Antibody mutants against a Tenacibaculum HPt domain-containing protein

The target is an HPt domain-containing protein from Tenacibaculum: MKKLPDLSKFDEICDNDADFKNQMINILKKEFPNEQKLFYESFEAKKYKETAEIVHKLKHKVNLLNLEDGYLLASEFEKKLLNGSIELSDDFIDILTKIEQFLKKI

The starting antibody Fv, numbered sequentially along each chain: VH: EVQLVQSGAEVKKPGESLKISCKGSGYTFGDFWIGWVRQMPGKGLEWMGIIYPEYSVIRYSPSFQGQVTISADKSITTAYLQWSSLKASDTAMYYCARSDGLIAFDYWGQGTLVTVSS VL: DIVMTQTPLSSPVTLGQPASISCRSSQSLQDGKAPVKLSWLQQRPGQPPRLLIYDNTYRASGVPDRFSGSGAGTDFTLKISRVEAEDVGVYYCMQDRKFPYTFGGGTKVEIK

Backbone model:
């Protein structure tokens, strides 16, 4: 995915309420590192049903960060995992890395 | 199985307080938003507000800001809707509904009928 | 606030015939390739609402394929290809693109 994360969806969702926007950003910053860790642990352990559940949660954050194609990819990867396939895993990991780097800058 | 079970019907007088509940089960409660929706008798649906129970992040519809309080207790997987002083115009059916932020309200409670009359 | 307007208010339909419900938003729900945040709900008599369609075109789990959503921009349609007795009820569109989330006024589907 070539698109980088941004906060434009927060402006829409929050109706330009800066305090609410900051609360939402804080949720992402607190939750994402743990969810990313759980993803790698379950994925490396080949627990693909558990991994799919974590991908389901992570794709909420992909969508909130305005990654349209990333959200579609995450949804397909979730289906692949439920069928025992790891197709798309490298692409999904790339999305997680971009989100991690973005959240560090803000 | 995902379920949202609401507290029972209430008959109240104007000026009384009330707190109704919505208990979630069959899923990780803190990972999903809970929204509240009002349906006045014979009318359509009105979004009242939403809560993310894990961090108690709350957003009210402007029409309901200051009129109700939304809260949650994640230790018992329960969300609440509360009035400090009921009005006759609060007579309605109240639904709670779950959202994962990607899918609108995918599961709904059975509703709590609140009747406020003199 | 995004105002959601539904037509018709009532849609009496012969069993086995199609029904079509319109929803119009006061602002575009279309934003590039992002999911179109438009849902359709069904409320059968005496029951809570039930999600039928999310993101404009995606059927929720357990929803029969006779229900379909379509549309773009500000104009959206729910179609029931062959109305069955169990489809009687009120149908609502809802947008969750922007706070506050808003519903259409509802369309009553009934058997004539």
């Amino acid at each position: 995915m070539k698109k980088l994360p941004d906060l434009s969806k927060f402006d829409e969702i929050c109706d330009n309420d800066a305090d609410f926007k900051n609360q939402m950003i804080n949720i992402l910053k607190k939750e994402f590192p743990n969810e990313q860790k759980l993803f790698y642990e379950s994925f490396e352990a080949k627990k693909y049903k558990e991994t799919a559940e974590i991908v389901h949660k992570l794709k909420h954050k992909v969508n909130l960060l305005n990654l349209e194609d990333g959200y579609l990819l995450a949804s397909e990867f979730e289906k692949k995992l439920l069928n025992g396939s790891i197709e798309l895993s490298d692409d999904f990991i790339d999305i997680l890395t971009k989100i991690e780097q973005f959240l560090k800058k803000i | 199985e995902v379920q949202l079970v609401q507290s029972g019907a209430e008959v109240k007088k104007p000026g009384e307080s009330l707190k109704i509940s919505c208990k979630g089960s069959g899923y990780t409660f803190g990972d999903f938003w809970i929204g509240w929706v009002r349906q006045m008798p014979g009318k359509g649906l009105e979004w009242m507000g939403i809560i993310y129970p894990e961090y108690s992040v709350i957003r009210y519809s402007p029409s309901f800001q200051g009129q109700v309080t939304i809260s949650a207790d994640k230790s018992i997987t329960t969300a609440y809707l509360q009035w400090s002083s009921l009005k006759a115009s609060d007579t309605a059916m109240y639904y709670c509904a779950r959202s994962d932020g990607l899918i609108a309200f995918d599961y709904w409670g059975q509703g709590t009928l609140v009747t406020v009359s003199s | 606030d995004i105002v959601m307007t539904q037509t018709p208010l009532s849609s009496p339909v012969t069993l086995g015939q199609p029904a079509s419900i319109s929803c119009r938003s006061s602002q575009s729900l279309q934003d590039g390739k992002a999911p179109v945040k438009l849902s359709w709900l069904q409320q059968r008599p005496g029951q809570p609402p039930r999600l039928l369609i999310y993101d404009n075109t995606y059927r929720a789990s357990g929803v029969p394929d006779r229900f379909s959503g379509s549309g773009a921009g500000t104009d959206f349609t729910l179609k029931i290809s062959r109305v069955e007795a169990e489809d009687v009820g009120v149908y609502y569109c809802m947008q969750d693109r922007k706070f506050p989330y808003t519903f259409g006024g509802g369309t009553k589907v009934e058997i004539k």

Nothing here is measured in a laboratory; the structures and the effects on binding are all computed.

Q: We can afford only mutants that improve binding. Does asparagine in place of heavy-chain Tyr55, with tyrosine in place of light-chain Phe99, qualify? Tyr55 rests on target Ile27, Lys30 and Glu31; Phe99 grazes target Glu12, Ile13 and Asp15.

A: It doesn't; predicted binding falls, and the start remains our reference for comparison. No reliable pose emerges, but asparagine probably covers less of the target helix than a ring does.

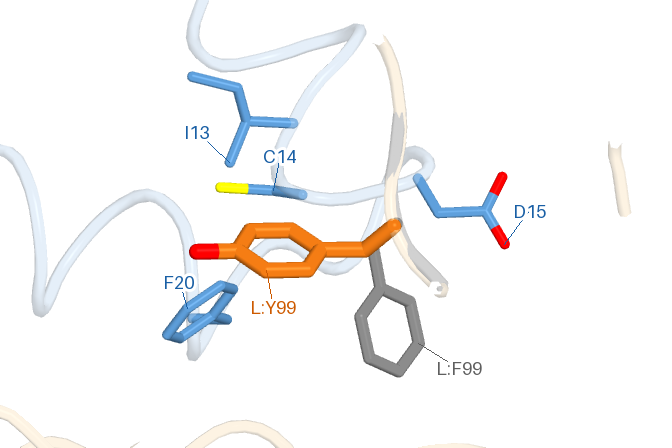
Tyrosine (orange) in place of light-chain Phe99 (gray), overlaid near target Ile13, Cys14, Asp15 and Phe20 (blue). The close-ups each come from a single predicted structure, whose polar contacts are dashed; the text goes by what most predictions agree on, which may be fewer bonds.

Q: Does a mutant with arginine in place of that same Tyr55 and threonine in place of heavy-chain Arg59 retain less affinity? Arg59 salt-bridges target Asp17, lies against Phe20 and hydrogen-bonds to the Cys14 backbone.

A: Yes, far less is predicted. The pose is uncertain, though short, neutral threonine presumably cannot replace the salt bridge. Either change could be responsible.

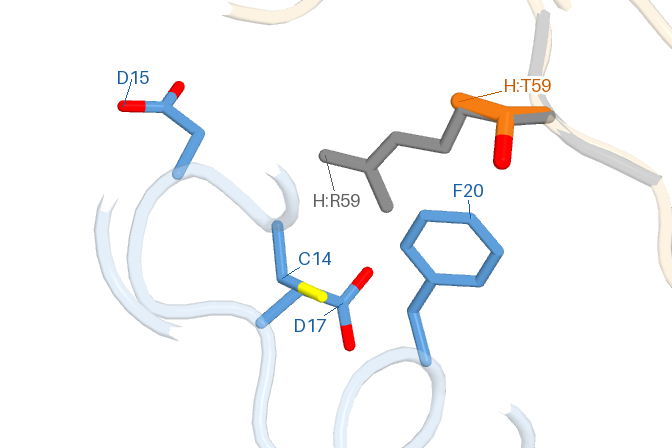
Threonine in place of heavy-chain Arg59, overlaid near target Cys14, Asp17 and Phe20.

Q: Do valine in place of heavy-chain Trp33 and leucine in place of heavy-chain Val57 make a weaker binder? Trp33 touches target Met24; Val57 nestles against target Phe20, Gln23 and Ile27.

A: Yes, weaker in the model, with no dependable pose. Both replacements are hydrophobic, suggesting that this patch also cares about size and shape.

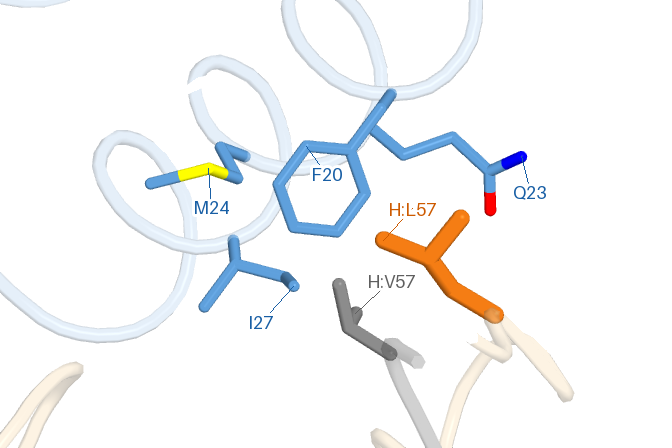
Leucine in place of heavy-chain Val57, with target Phe20, Gln23, Met24 and Ile27.

Q: Is threonine in place of heavy-chain Gly30, with isoleucine in place of heavy-chain Leu102, worth our budget? Gly30 has no steady partner; Leu102 meets target His60 and Asn63.

A: It is; predicted binding rises sharply, and this becomes the reference. Ile102 keeps the contact with target His60. Target Lys30 gains hydrogen bonds to heavy-chain Tyr52 and the Thr30 backbone, plus a salt bridge to heavy-chain Asp31. That network may explain the gain, although neither change can claim it alone.

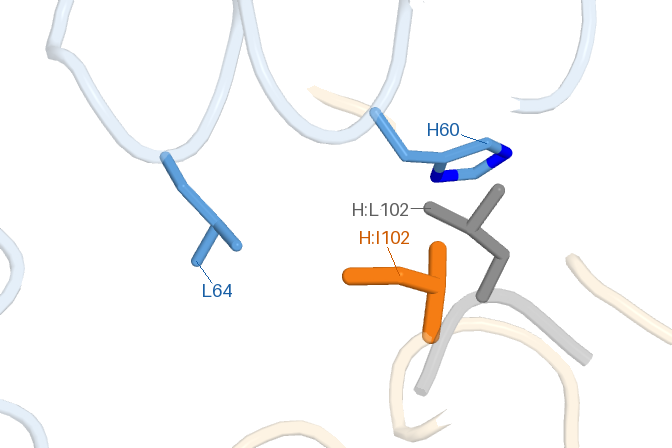
Isoleucine in place of heavy-chain Leu102, overlaid near target His60 and Leu64.

Q: Light-chain Phe99 now leans on target Phe20. With tyrosine in place of Phe99 as the only change, is less affinity retained?

A: No, predicted affinity is about the same, and the reference stands. Tyrosine keeps that contact and adds packing and a backbone hydrogen bond with target Ile13. However, the pose shifts and the bonds to target Lys30 disappear, perhaps cancelling the benefit.

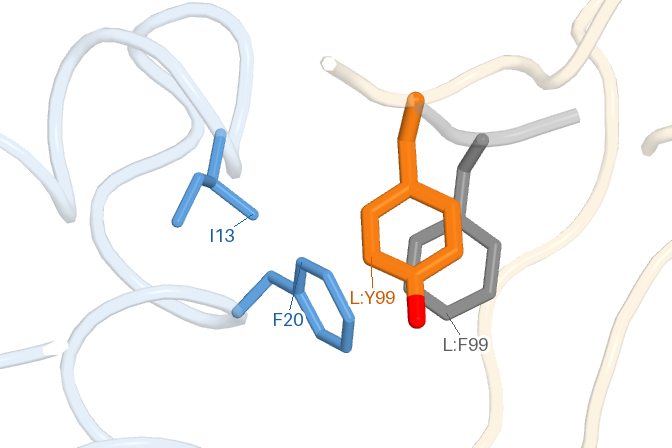
Tyrosine in place of light-chain Phe99, with target Ile13 and Phe20.

Q: Does glutamate in place of light-chain Gly32, which only brushes target Glu68, weaken the binder?

A: No, it is predicted to be stronger, and we carry the change forward. Glutamate also just brushes that like-charged residue, so the contacts don't explain the improvement.

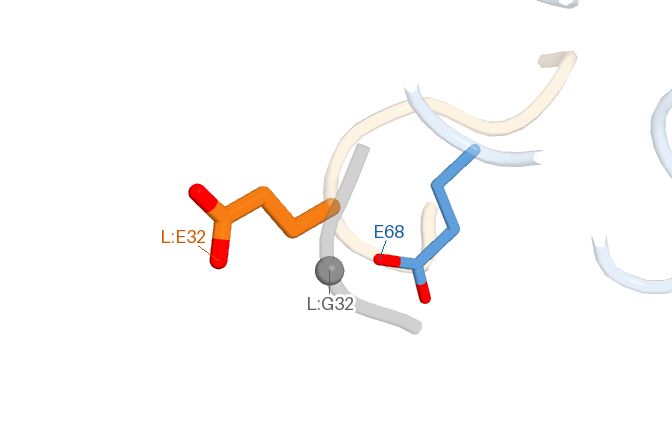
Glutamate in place of light-chain Gly32, with target Glu68.

Q: Do leucine in place of heavy-chain Ile103 and lysine in place of light-chain Tyr58 qualify as an improvement? Ile103 skims target Lys57; Tyr58 lies against target His56 and hydrogen-bonds to Lys59.

A: They don't; computed binding drops steeply. Both new side chains make only glancing contacts, and the shifted pose loses bonds to target Lys30. Losing the tyrosine is a plausible cause, though the leucine may contribute.

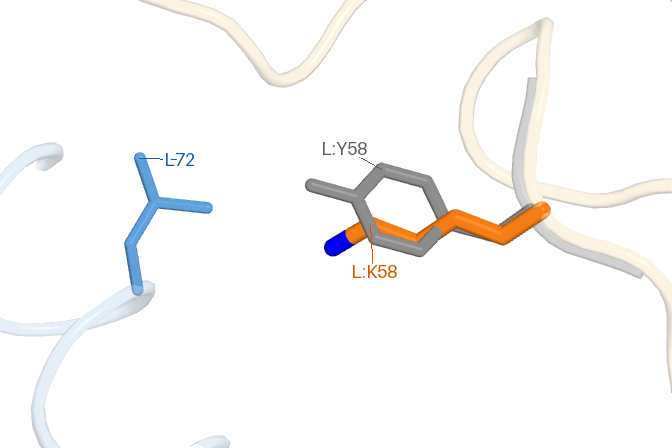
Lysine in place of light-chain Tyr58, overlaid near target Leu72.

Q: Does histidine in place of light-chain Tyr58, that partner of target His56 and Lys59, leave less affinity than the reference has?

A: Yes, much less, by prediction. Histidine finds no lasting contact, and the pose again shifts at the expense of bonds to target Lys30. An aromatic ring alone seems insufficient; tyrosine's reach and hydroxyl probably matter.

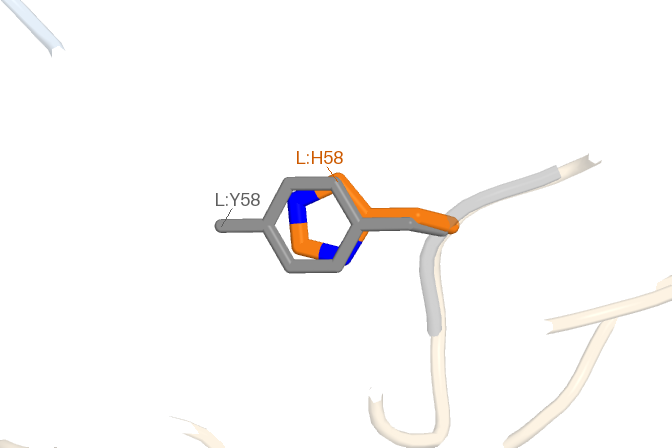
Histidine in place of light-chain Tyr58, overlaid with no target residue within drawing range.

Q: Does glycine in place of light-chain Ala34 make a weaker binder? The alanine lightly touches target Lys9, Asn63 and Tyr71.

A: No, the model expects a stronger one, which becomes the reference. Glycine still grazes target Asn63 and Tyr71, while light-chain Asp31 gains a salt bridge to target Lys9. A more flexible loop may let those charges meet.

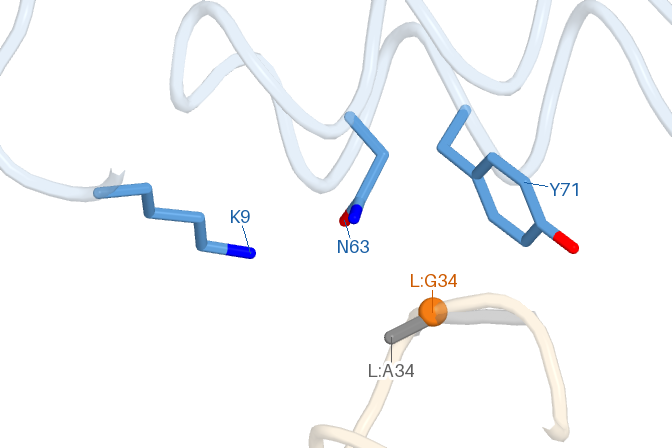
Glycine in place of light-chain Ala34, with target Lys9, Asn63 and Tyr71.

Q: On this reference, does tyrosine in place of light-chain Phe99, still against target Phe20, earn its cost?

A: It doesn't; predicted binding is essentially flat, so phenylalanine stays. The ring contact persists, while light-chain Arg97 loses its salt bridge to target Glu12. The hydroxyl appears to offer no net advantage.

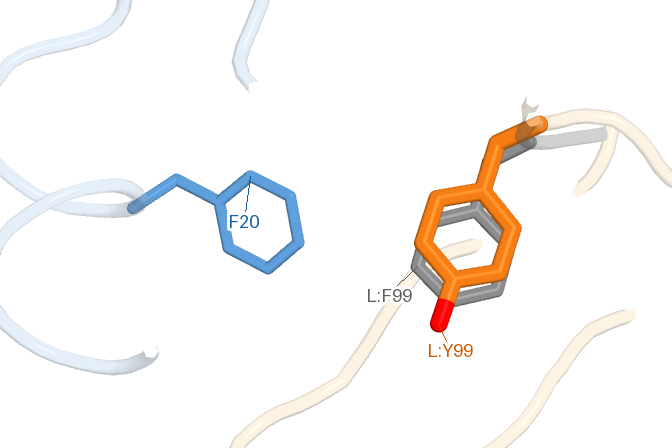
Tyrosine in place of light-chain Phe99, with target Phe20.

Q: Does the mutant with asparagine in place of light-chain Lys37 and glutamine in place of light-chain Asp55 hold less affinity? Lys37 presses against target His60 and hydrogen-bonds to it; Asp55 hydrogen-bonds to target His56 and His60.

A: Yes, it is predicted to hold far less. Neither new residue keeps a steady partner, the pose moves, and light-chain Lys33 loses its salt bridge to target Asp69. The original pair probably anchors the light chain on the target's histidines.

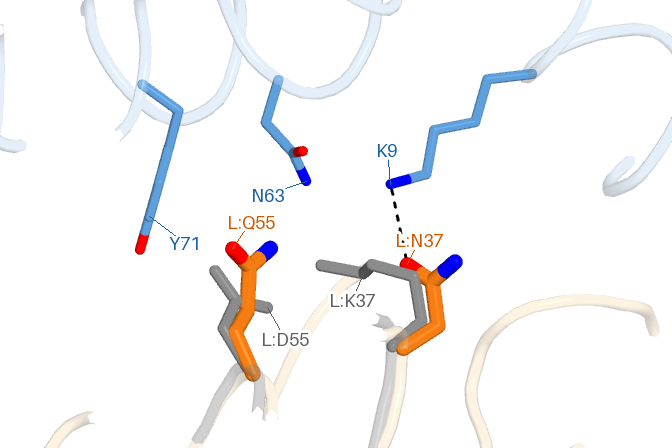
Glutamine in place of light-chain Asp55 and asparagine in place of light-chain Lys37, overlaid near target Lys9, Asn63 and Tyr71.

Q: Does arginine in place of light-chain Lys33 weaken the binder? The lysine lies along target Glu68 and Leu72 and salt-bridges Asp69.

A: No, computed binding is about equal, and we keep lysine. Arginine makes the same contacts, suggesting that either long, positive side chain suits this acidic spot.

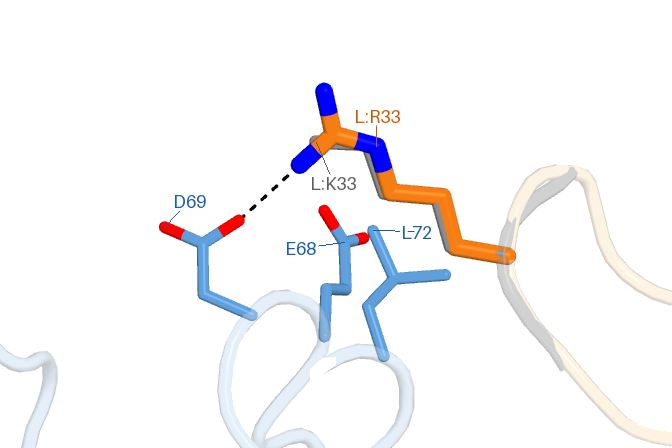
Arginine in place of light-chain Lys33, with target Glu68, Asp69 and Leu72.

Q: Does asparagine in place of light-chain Asp55, the hydrogen-bonding partner of target His56 and His60, qualify for our budget?

A: It doesn't; predicted binding falls a long way. There is no trustworthy pose to inspect. Since asparagine is nearly the same size, aspartate's charge or its two accepting oxygens are probably what the histidines need.

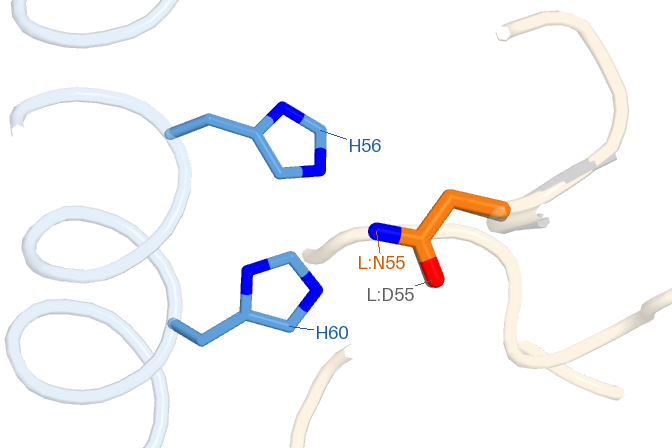
Asparagine in place of light-chain Asp55, overlaid near target His56 and His60.

Q: With asparagine in place of heavy-chain Asp31 and alanine in place of heavy-chain Ile102, is less affinity retained? Asp31 salt-bridges target Lys30; Ile102 sits against target Lys57 and His60.

A: No, more is predicted, and this mutant becomes the reference. Asparagine hydrogen-bonds to target Lys30, and alanine still reaches target His60. Heavy-chain Tyr52 settles onto target Glu31, and heavy-chain Asp100 onto target Lys57. The smaller alanine may allow a closer fit, but we cannot divide the credit between the changes.

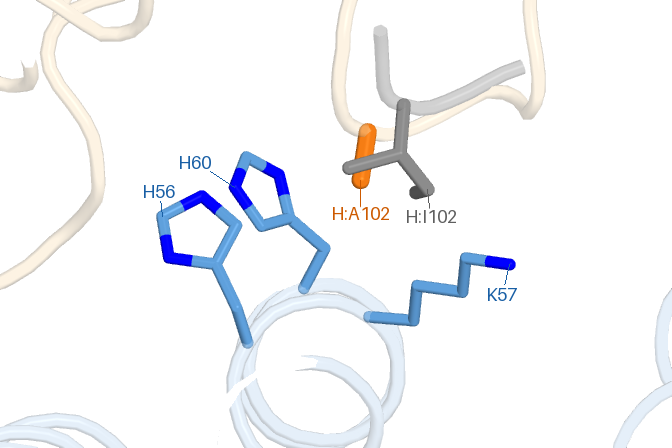
Alanine in place of heavy-chain Ile102, with target His56, Lys57 and His60.

Q: Does tryptophan in place of heavy-chain Tyr52 make a weaker binder? The tyrosine covers target Ile27, Lys30 and Glu31, hydrogen-bonding to the latter two.

A: Yes, far weaker in the model. Tryptophan still meets target Ile27 and Glu31 but makes neither hydrogen bond. Heavy-chain Thr30 and Asn31 also let go of target Lys30, and heavy-chain Trp33 leaves target Ile27. The bulkier ring, lacking a hydroxyl, probably unsettles the whole cluster.

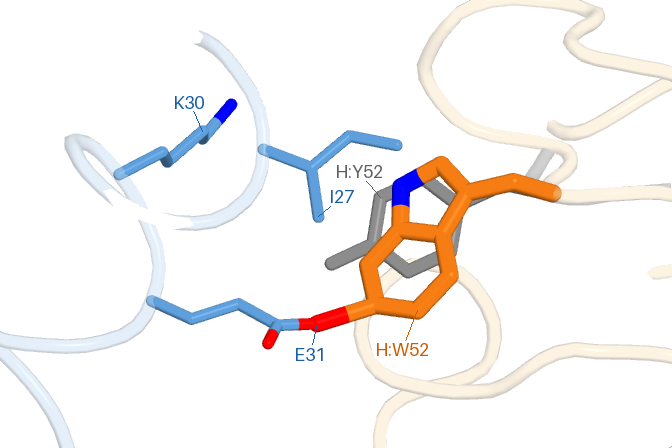
Tryptophan in place of heavy-chain Tyr52, with target Ile27, Lys30 and Glu31.

The best design overall carries heavy-chain Thr30, Asn31 and Ala102 with light-chain Glu32 and Gly34. It is predicted to bind far better than the start, through a confidently modelled interface.

Its sequence is: VH: EVQLVQSGAEVKKPGESLKISCKGSGYTFTNFWIGWVRQMPGKGLEWMGIIYPEYSVIRYSPSFQGQVTISADKSITTAYLQWSSLKASDTAMYYCARSDGAIAFDYWGQGTLVTVSS VL: DIVMTQTPLSSPVTLGQPASISCRSSQSLQDEKGPVKLSWLQQRPGQPPRLLIYDNTYRASGVPDRFSGSGAGTDFTLKISRVEAEDVGVYYCMQDRKFPYTFGGGTKVEIK

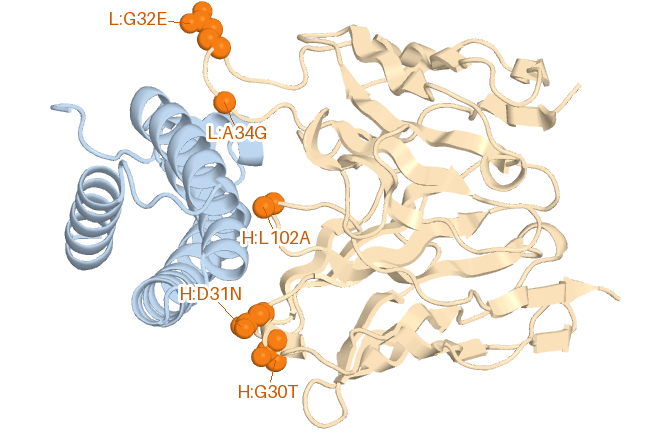
The final complex, with the target pale blue, the binder pale orange and side chains that differ from the start as orange spheres.

On the heavy chain, the predictions favor hydrogen bonds to target Lys30 from Tyr52, Asn31 and the Thr30 backbone. They favor keeping aromatic Trp33 and Tyr55 and compact Val57 over the greasy patch of target Phe20, Met24 and Ile27, and positive Arg59 beside target Asp17, although those positions are tested only in pairs. Small alanine suffices at heavy-chain position 102.

On the light chain, they favor Asp55 and Tyr58, with Lys37 alongside, facing target His56, Lys59 and His60. Light-chain position 33 accepts lysine or arginine opposite target Asp69, flanked by glutamate at 32 and glycine at 34. Above all, they argue against seemingly mild changes to the hydrogen-bonding anchors: tryptophan at heavy-chain 52, asparagine at light-chain 55 and histidine at light-chain 58 each carry a large predicted cost.